Designing a minibinder against a Spirosoma DUF2281 protein

An arginine stands out at the edge of a largely hydrophobic, helical site on the target, a DUF2281 domain-containing protein from Spirosoma. A 77-residue minibinder lays two helices across this site. All structures and binding effects described here are computed predictions, not laboratory measurements.

Target: MKAYTEFVDFIVQGLSPQQILAFRPSDETRERVRYLLTAEKTGTISADETTELNEFEQFEHLMRMTKARASQHGARG

Starting binder: MSKRKERRYDLMIDMLEKILDAIEKMVEERRRKGEPMPEDFKEALKILLELAEELYAETGSEKALRLIERIERVLEE

This is the structural model for those sequences.
């Protein structure tokens, strides 16, 4: 949930292909994901944490797809 | 296609819906103020439209179809 909120807050300043390409999750979000991945590997992850990790993984996948298309649309210009 | 991939796309569709909710609010506010939609904003919407179209093509999801329609409506205005 937090990663898409970060994205929304980032783009309210101006939605553009450049903003899409520039967006990165915060360092805190990235650290949280590292923790969640470790908890998954060690079998200590809770149900709520599994949901959180799944949401982040799908957000990252969505962002990769979106950035790829932004690159194709001449954001390279 | 596997049910795991289908579930992953369902989560991405849900996230795109939440992002679009926020974008529609930004567009509505700009319209109330008489502010035009910038060209790079429209370009970013076209990128999201292509993404929604890909998600619909992969899943047949009614939610993805509705997202396509919502984005097209925003672009028309």
């Amino acid at each position: 949930m937090k990663a898409y909120t970060e994205f929304v807050d980032f783009i309210v300043q101006g939605l553009s292909p450049q903003q899409i390409l520039a967006f990165r999750p915060s360092d805190e979000t990235r650290e949280r994901v590292r923790y969640l991945l470790t908890a998954e590997k060690t079998g200590t992850i809770s149900a709520d944490e599994t949901t959180e990790l799944n949401e982040f993984e799908q957000f990252e996948h969505l962002m990769r797809m979106t950035k790829a298309r932004a690159s194709q649309h001449g954001a390279r210009g | 296609m596997s049910k795991r991939k289908e579930r992953r796309y369902d989560l991405m569709i849900d996230m795109l819906e939440k992002i679009l909710d926020a974008i529609e609010k930004m567009v509505e506010e700009r319209r109330r103020k008489g502010e035009p939609m910038p060209e790079d904003f429209k370009e970013a919407l076209k990128i999201l439209l292509e993404l929604a179209e890909e998600l619909y093509a992969e899943t047949g999801s009614e939610k993805a179809l509705r997202l396509i329609e919502r984005i097209e409506r925003v672009l028309e205005e």

That arginine, target R69, forms salt bridges with E50 and E54 on binder helix 2, while helix 1 runs from target Q58 toward V12. Each step modifies the baseline, the best design so far. Substituted residues always belong to the binder, and their contact partners to the target.

Step 1 is A44V/L48F on helix 2, where A44 touches target L15 and S16 and L48 grazes T66. Introducing the pair is predicted to leave binding about the same. V44 adds I20 and F48 settles against T66, but binder M12 loses Q58. The baseline stays.

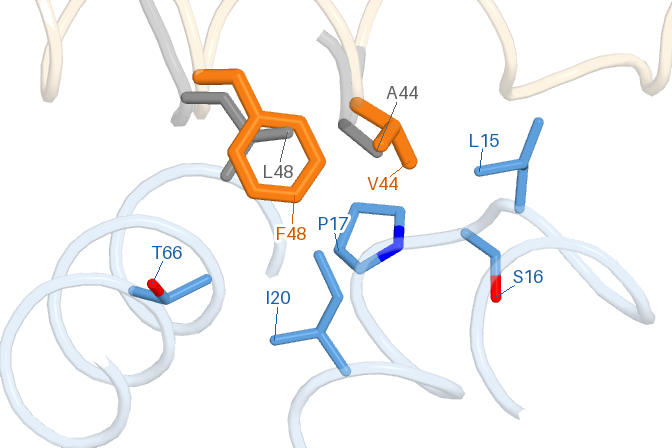
A44V/L48F near target L15, I20 and T66, with old side chains gray, new ones orange and target residues blue. Only one of the repeated predictions is pictured each time, with dashes for its possible hydrogen bonds; the discussion ignores those that don't recur across predictions.

Step 2 is L11M/I47V. On helix 1, L11 meets target N54 and Q58; on helix 2, I47 meets P17, R69, A70 and H73. This binder roughly matches the baseline in predicted binding and is not kept. M11 adds E55, and V47 trades P17 for T66, suggesting that a smaller branched hydrophobe is tolerated.

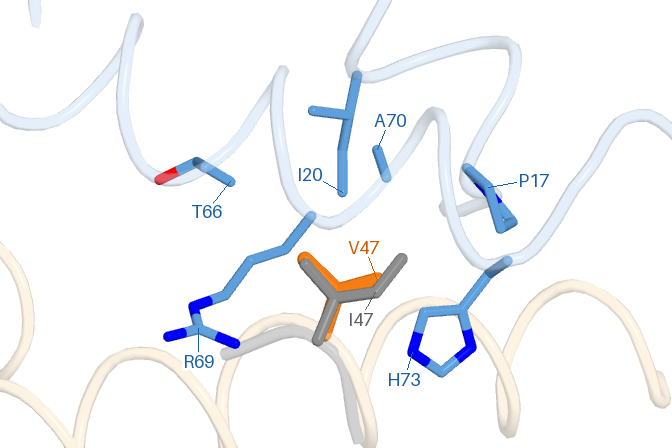
I47V near target P17, T66 and H73.

Step 3, R8M/I47S, changes I47 again, along with helix 1's R8, which lies against target Q58. Per the model, recognition is severely impaired. No reliable bound arrangement emerges; serine may be too small and polar to replace isoleucine.

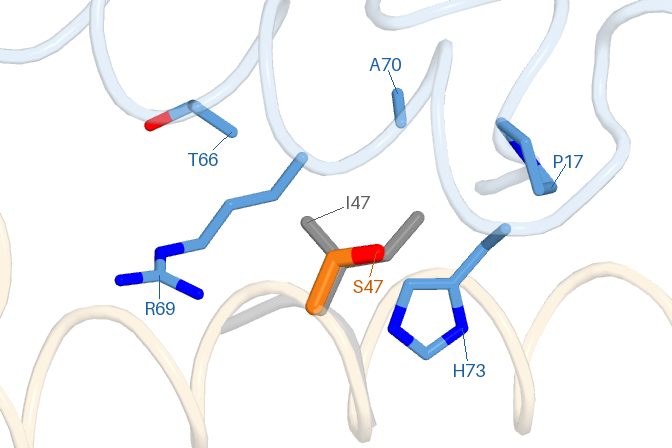
I47S laid onto the earlier design's pose, near target P17, R69 and A70.

Step 4 is L16A/I23S/E50A. On helix 1, L16 grazes target L62 and I23 covers I11 and L15, while E50 pairs with R69 and hydrogen-bonds to H73. The mutant is predicted to be strongly affinity-reducing. It cannot be placed with confidence, perhaps because hydrophobic and charged anchors disappear together.

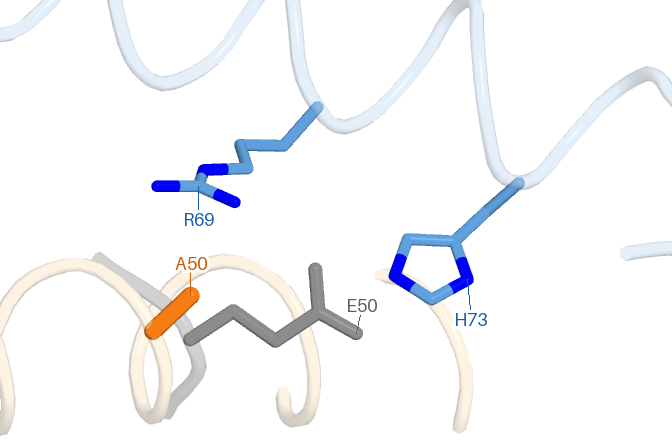
E50A beside target R69 and H73.

Step 5, R8A/I47L, revisits the residues facing target Q58 and the patch between P17 and H73. Introducing it is expected to lower binding. A8 still reaches Q58, but L47 loses H73, so shape may matter at position 47 as well as hydrophobicity.

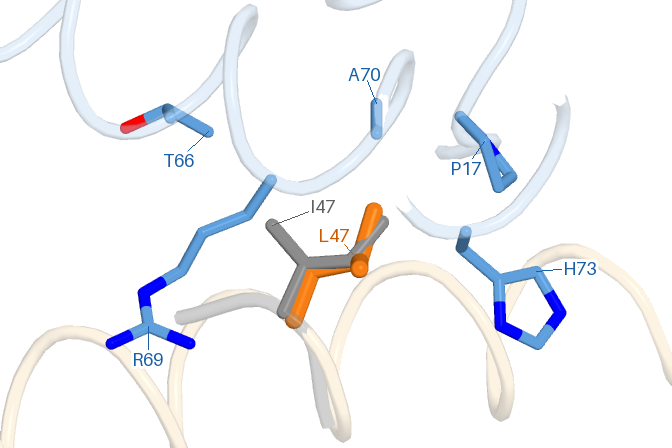
I47L among target P17, A70 and H73.

Step 6 is M12L/M15S/L55F. On helix 1, M12 touches target Q58, H61 and L62, and M15 touches E55, Q58 and F59; helix 2's L55 has no steady partner. The variant underperforms the baseline in modelled binding. F55 reaches L62 and M65, but L12 loses Q58 and S15 keeps only F59. The shorter side chains probably cover this surface less well.

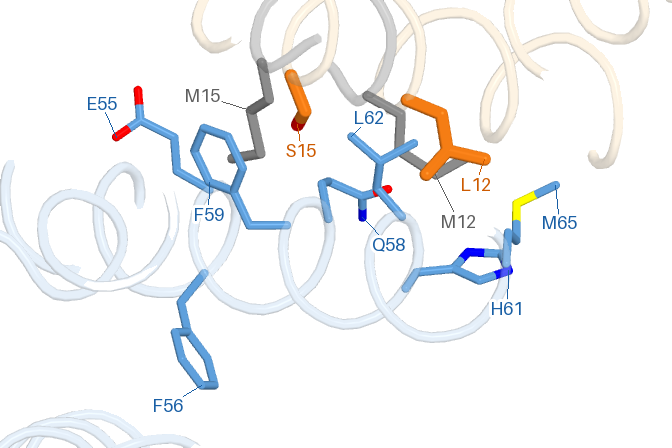
M12L/M15S facing target Q58, F59, H61 and L62.

Step 7 is M26V/L51V. Helix 1's M26 rests on target V12, and helix 2's L51 on L62 and M65. Per the model, the pair enhances recognition, and it becomes the baseline. V26 keeps V12, V51 exchanges L62 for T66, and binder M15 and L55 gain target M1 and M65, respectively. Compact valines may let the helices seat better.

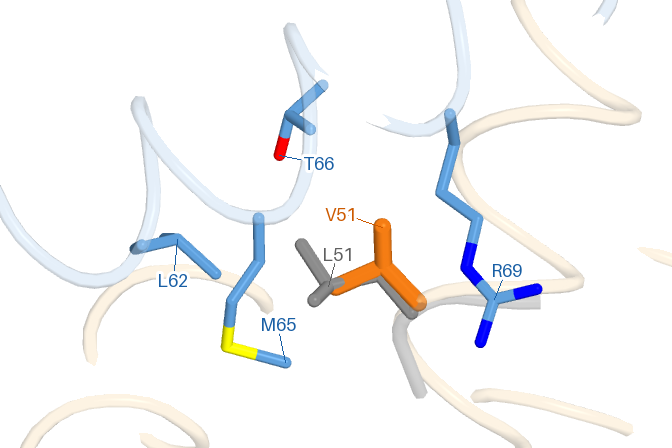
L51V near target L62, M65 and T66.

Step 8 is D40H/E50Q on helix 2, where D40 touches target S16 and E50 engages R69 and H73. The prediction classes it as affinity-reducing. H40 keeps S16, while Q50 touches R69 without the salt bridge and loses H73. Those missing polar interactions are a likely cause.

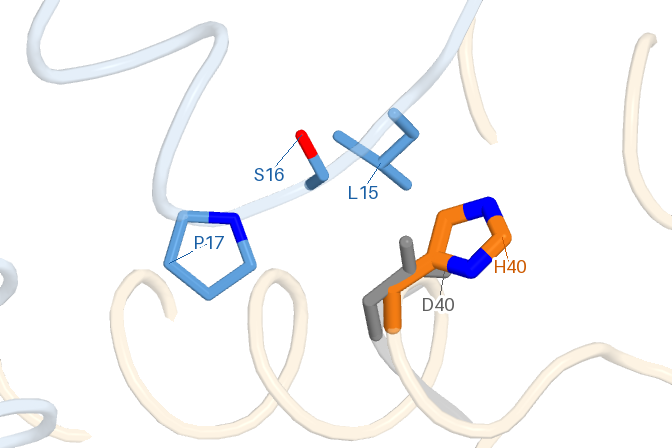
D40H beside target L15, S16 and P17.

Step 9, F41M/A44I, alters two helix 2 residues on target L15, with A44 also touching S16. Introducing them is predicted to lower binding sharply. I44 shifts to I11 and I20, M41 only brushes I11 and V12, and binder I23 and L45 also lose L15. Uncovering that leucine is probably costly.

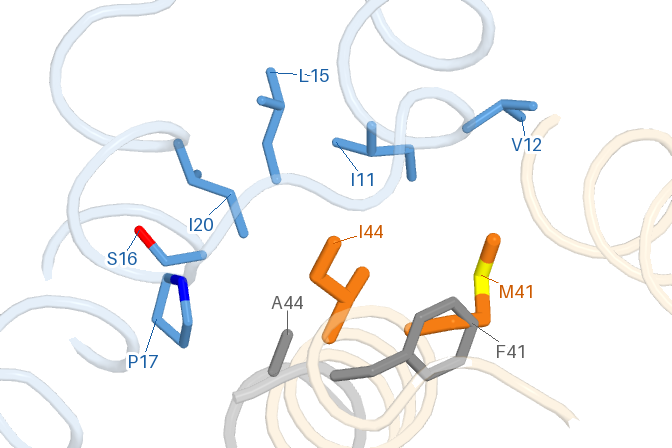
F41M/A44I around target I11, L15 and I20.

Step 10 is I19R/I47L/L55Y. Helix 1's I19 lies against target Y4 and F7, I47 occupies its patch beside A70, and L55 touches M65. This binder falls far below the baseline in predicted binding. Its placement is uncertain, though putting a charge against a hydrophobic surface could contribute.

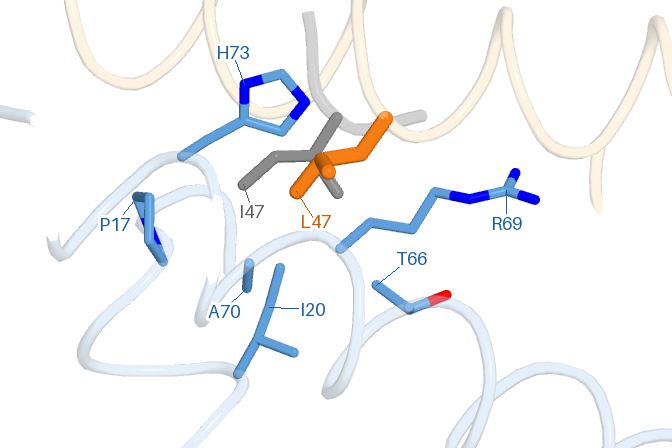
I47L near target P17, I20 and A70.

Step 11 retries A44V/L48F, with A44 still on target L15 and S16 and L48 skimming T66. Per the model, recognition now improves, and both substitutions join the baseline. V44 again adds I20, but F48 reaches F7, I11 and I20 as well as T66. The valines from step 7 presumably let the ring settle deeper into this hydrophobic pocket, so a neutral change can deserve a second try in a new background.

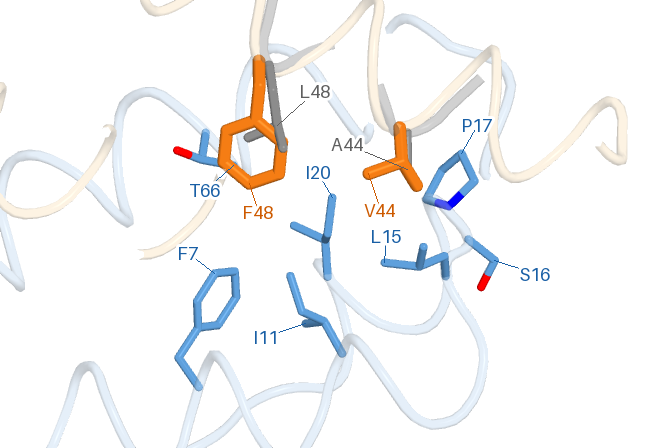
A44V/L48F with target F7, I11, L15, I20 and T66.

Step 12 is M15I/D40Y/I47A. M15 touches target E55 and F59, D40 touches S16, and I47's patch now includes I20. The mutant is computed to be strongly affinity-reducing. Y40 spreads over the target loop and hydrogen-bonds to the G14 backbone, yet binder I23, V26 and F41 all lose L15, and A47 gives up P17, I20 and H73. The new contacts seem a poor trade for that packing.

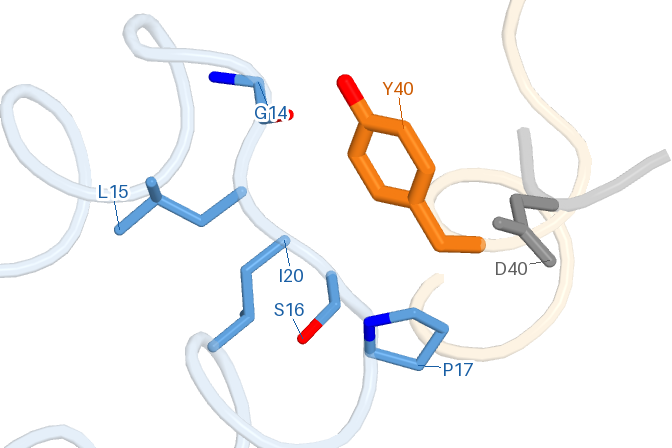
D40Y along target G14, L15, S16 and P17.

Step 13 is Y9S/M12Q/I47T. Helix 1's Y9 and M12 share target H61, M12 also touches Q58 and L62, and I47 spans P17 to H73. The model indicates greatly impaired recognition. S9 has no steady partner, Q12 keeps only H61, T47 loses P17, I20 and H73, and contacts with target L15 again fall away. Threonine resembles the tolerated valine in shape, so polarity may be part of the problem.

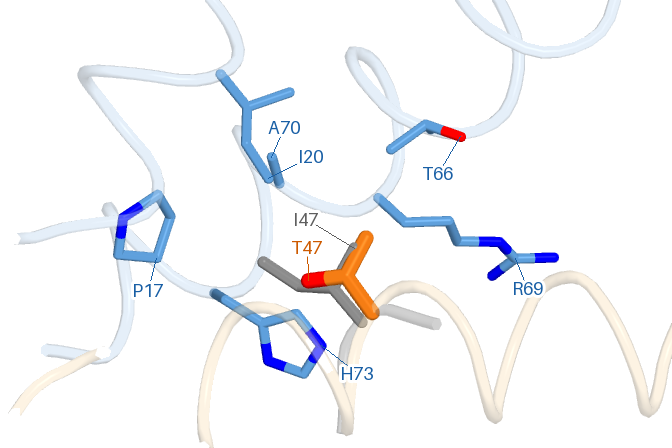
I47T near target P17, I20, T66 and A70.

Step 14 is L11M/K18G/F41I. L11 touches target E55 and Q58, helix 1's K18 touches Y4, and F41 touches L15. Introducing all three is predicted to raise binding, and they enter the baseline. M11 and I41 keep the same partners. G18 hardly reaches Y4, but binder M15 and I19 now pack against it, and the M15 backbone hydrogen-bonds to it. Removing the lysine side chain may make room for the tyrosine.

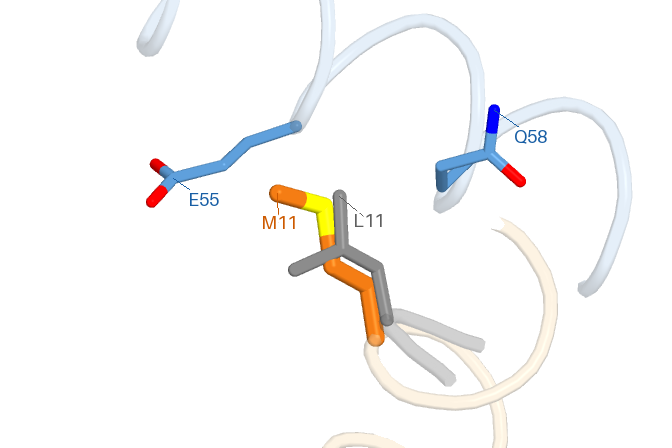
L11M beside target E55 and Q58.

Step 15 is M15K/E54Q. M15 lies against target Y4 and F59, while E54 touches M65 and pairs with R69. This binder trails the baseline in predicted binding. K15 keeps Y4 but swaps F59 for M1, and Q54 replaces the salt bridge with a hydrogen bond. Either change could explain the drop.

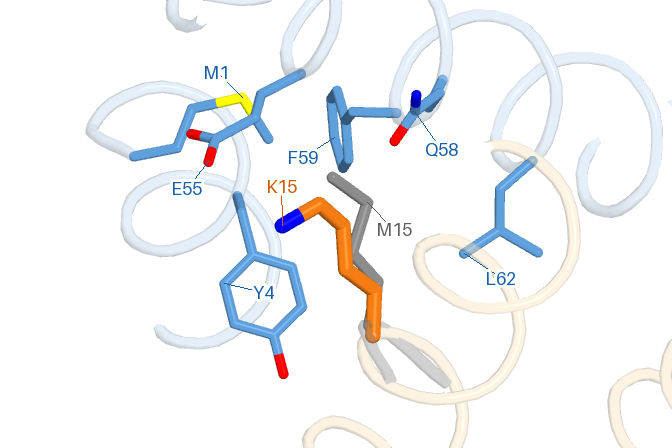
M15K near target M1, Y4 and F59.

Step 16, F48Y/E54D, changes the ring among target F7, I11, I20 and T66 and the glutamate on M65 and R69. The predicted effect is affinity-reducing. Y48 loses F7 and I11, perhaps because its hydroxyl suits the nonpolar pocket poorly. The shorter D54 keeps the salt bridge but misses M65.

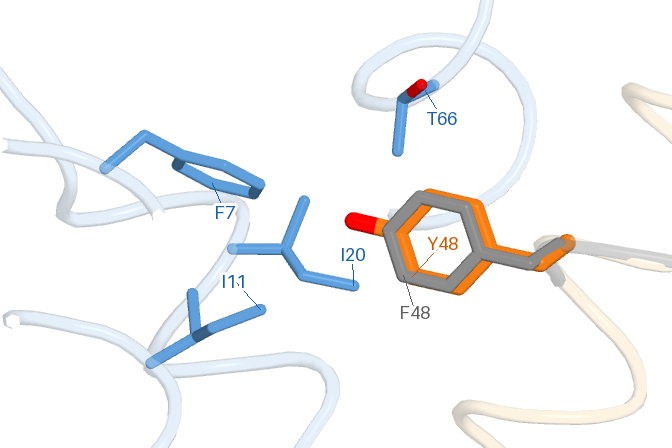
F48Y among target F7, I11, I20 and T66.

Step 17 is M12Y/V26F/I41F. M12 touches target Q58, H61 and L62, V26 touches V12 and L15, and I41 touches L15. Per the model, recognition suffers greatly. Y12 hydrogen-bonds to Q58 but loses L62, while both phenylalanines keep the existing partners. These contacts do not explain so large a drop.

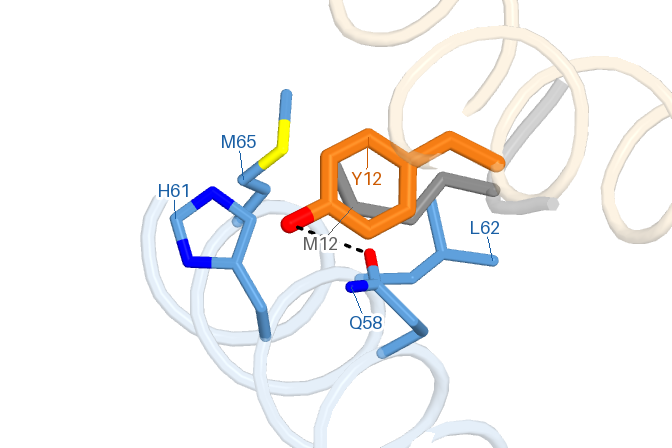
M12Y facing target Q58, H61 and L62.

Step 18 is L16M/V44S/E54L. L16 grazes target L62, V44 touches L15, S16 and I20, and E54 engages M65 and R69. Introducing these is expected to lower binding sharply. M16 rests on L62 and S44 hydrogen-bonds to the S16 backbone, but S44 loses I20, binder F48 loses I11, and L54 cannot form a salt bridge. Those losses probably outweigh the gains.

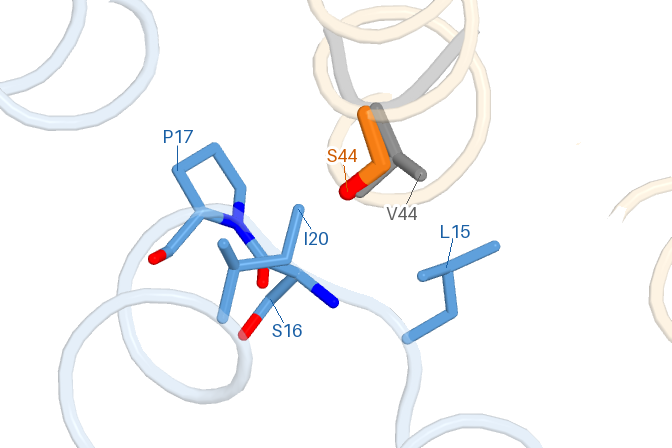
V44S beside target L15, S16 and I20.

The best design is the baseline from step 14, carrying L11M/K18G/M26V/F41I/A44V/L48F/L51V. It is predicted to bind far better than the start, with a confidently modelled interface.

Final binder: MSKRKERRYDMMIDMLEGILDAIEKVVEERRRKGEPMPEDIKEVLKIFLEVAEELYAETGSEKALRLIERIERVLEE

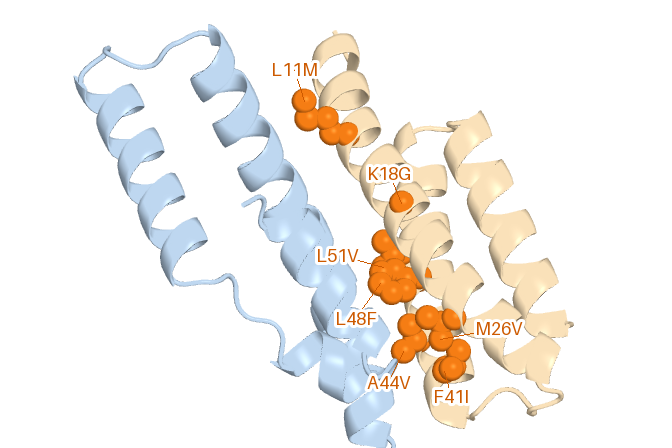
The final complex, with the target pale blue, the binder pale orange and side chains that differ from the start as orange spheres.

The predictions favor a closely fitted hydrophobic center with an acidic edge, although substitutions always come in groups here, so each positional preference is an inference. On binder helix 2, phenylalanine at 48 fills the pocket of target F7, I11, I20 and T66 when accompanied by valines at 26, 44 and 51. Binder I23, V26, I41 and V44 cover target L15. Position 47 suits isoleucine, with valine tolerated in the starting background, and glutamates at 50 and 54 engage target H73 and R69. On helix 1, the predictions favor methionines at 12 and 15 against target L62 and F59, isoleucine at 19 against Y4 and F7, and possibly a very small residue at 18.

They disfavor polar replacements at binder positions 12, 15, 19, 23, 44 and 47, leucine or alanine at 47, isoleucine at 44, tyrosine at 48, and loss of either glutamate. A new hydrogen bond is not expected to rescue a design that gives up hydrophobic packing around target L15 and I20.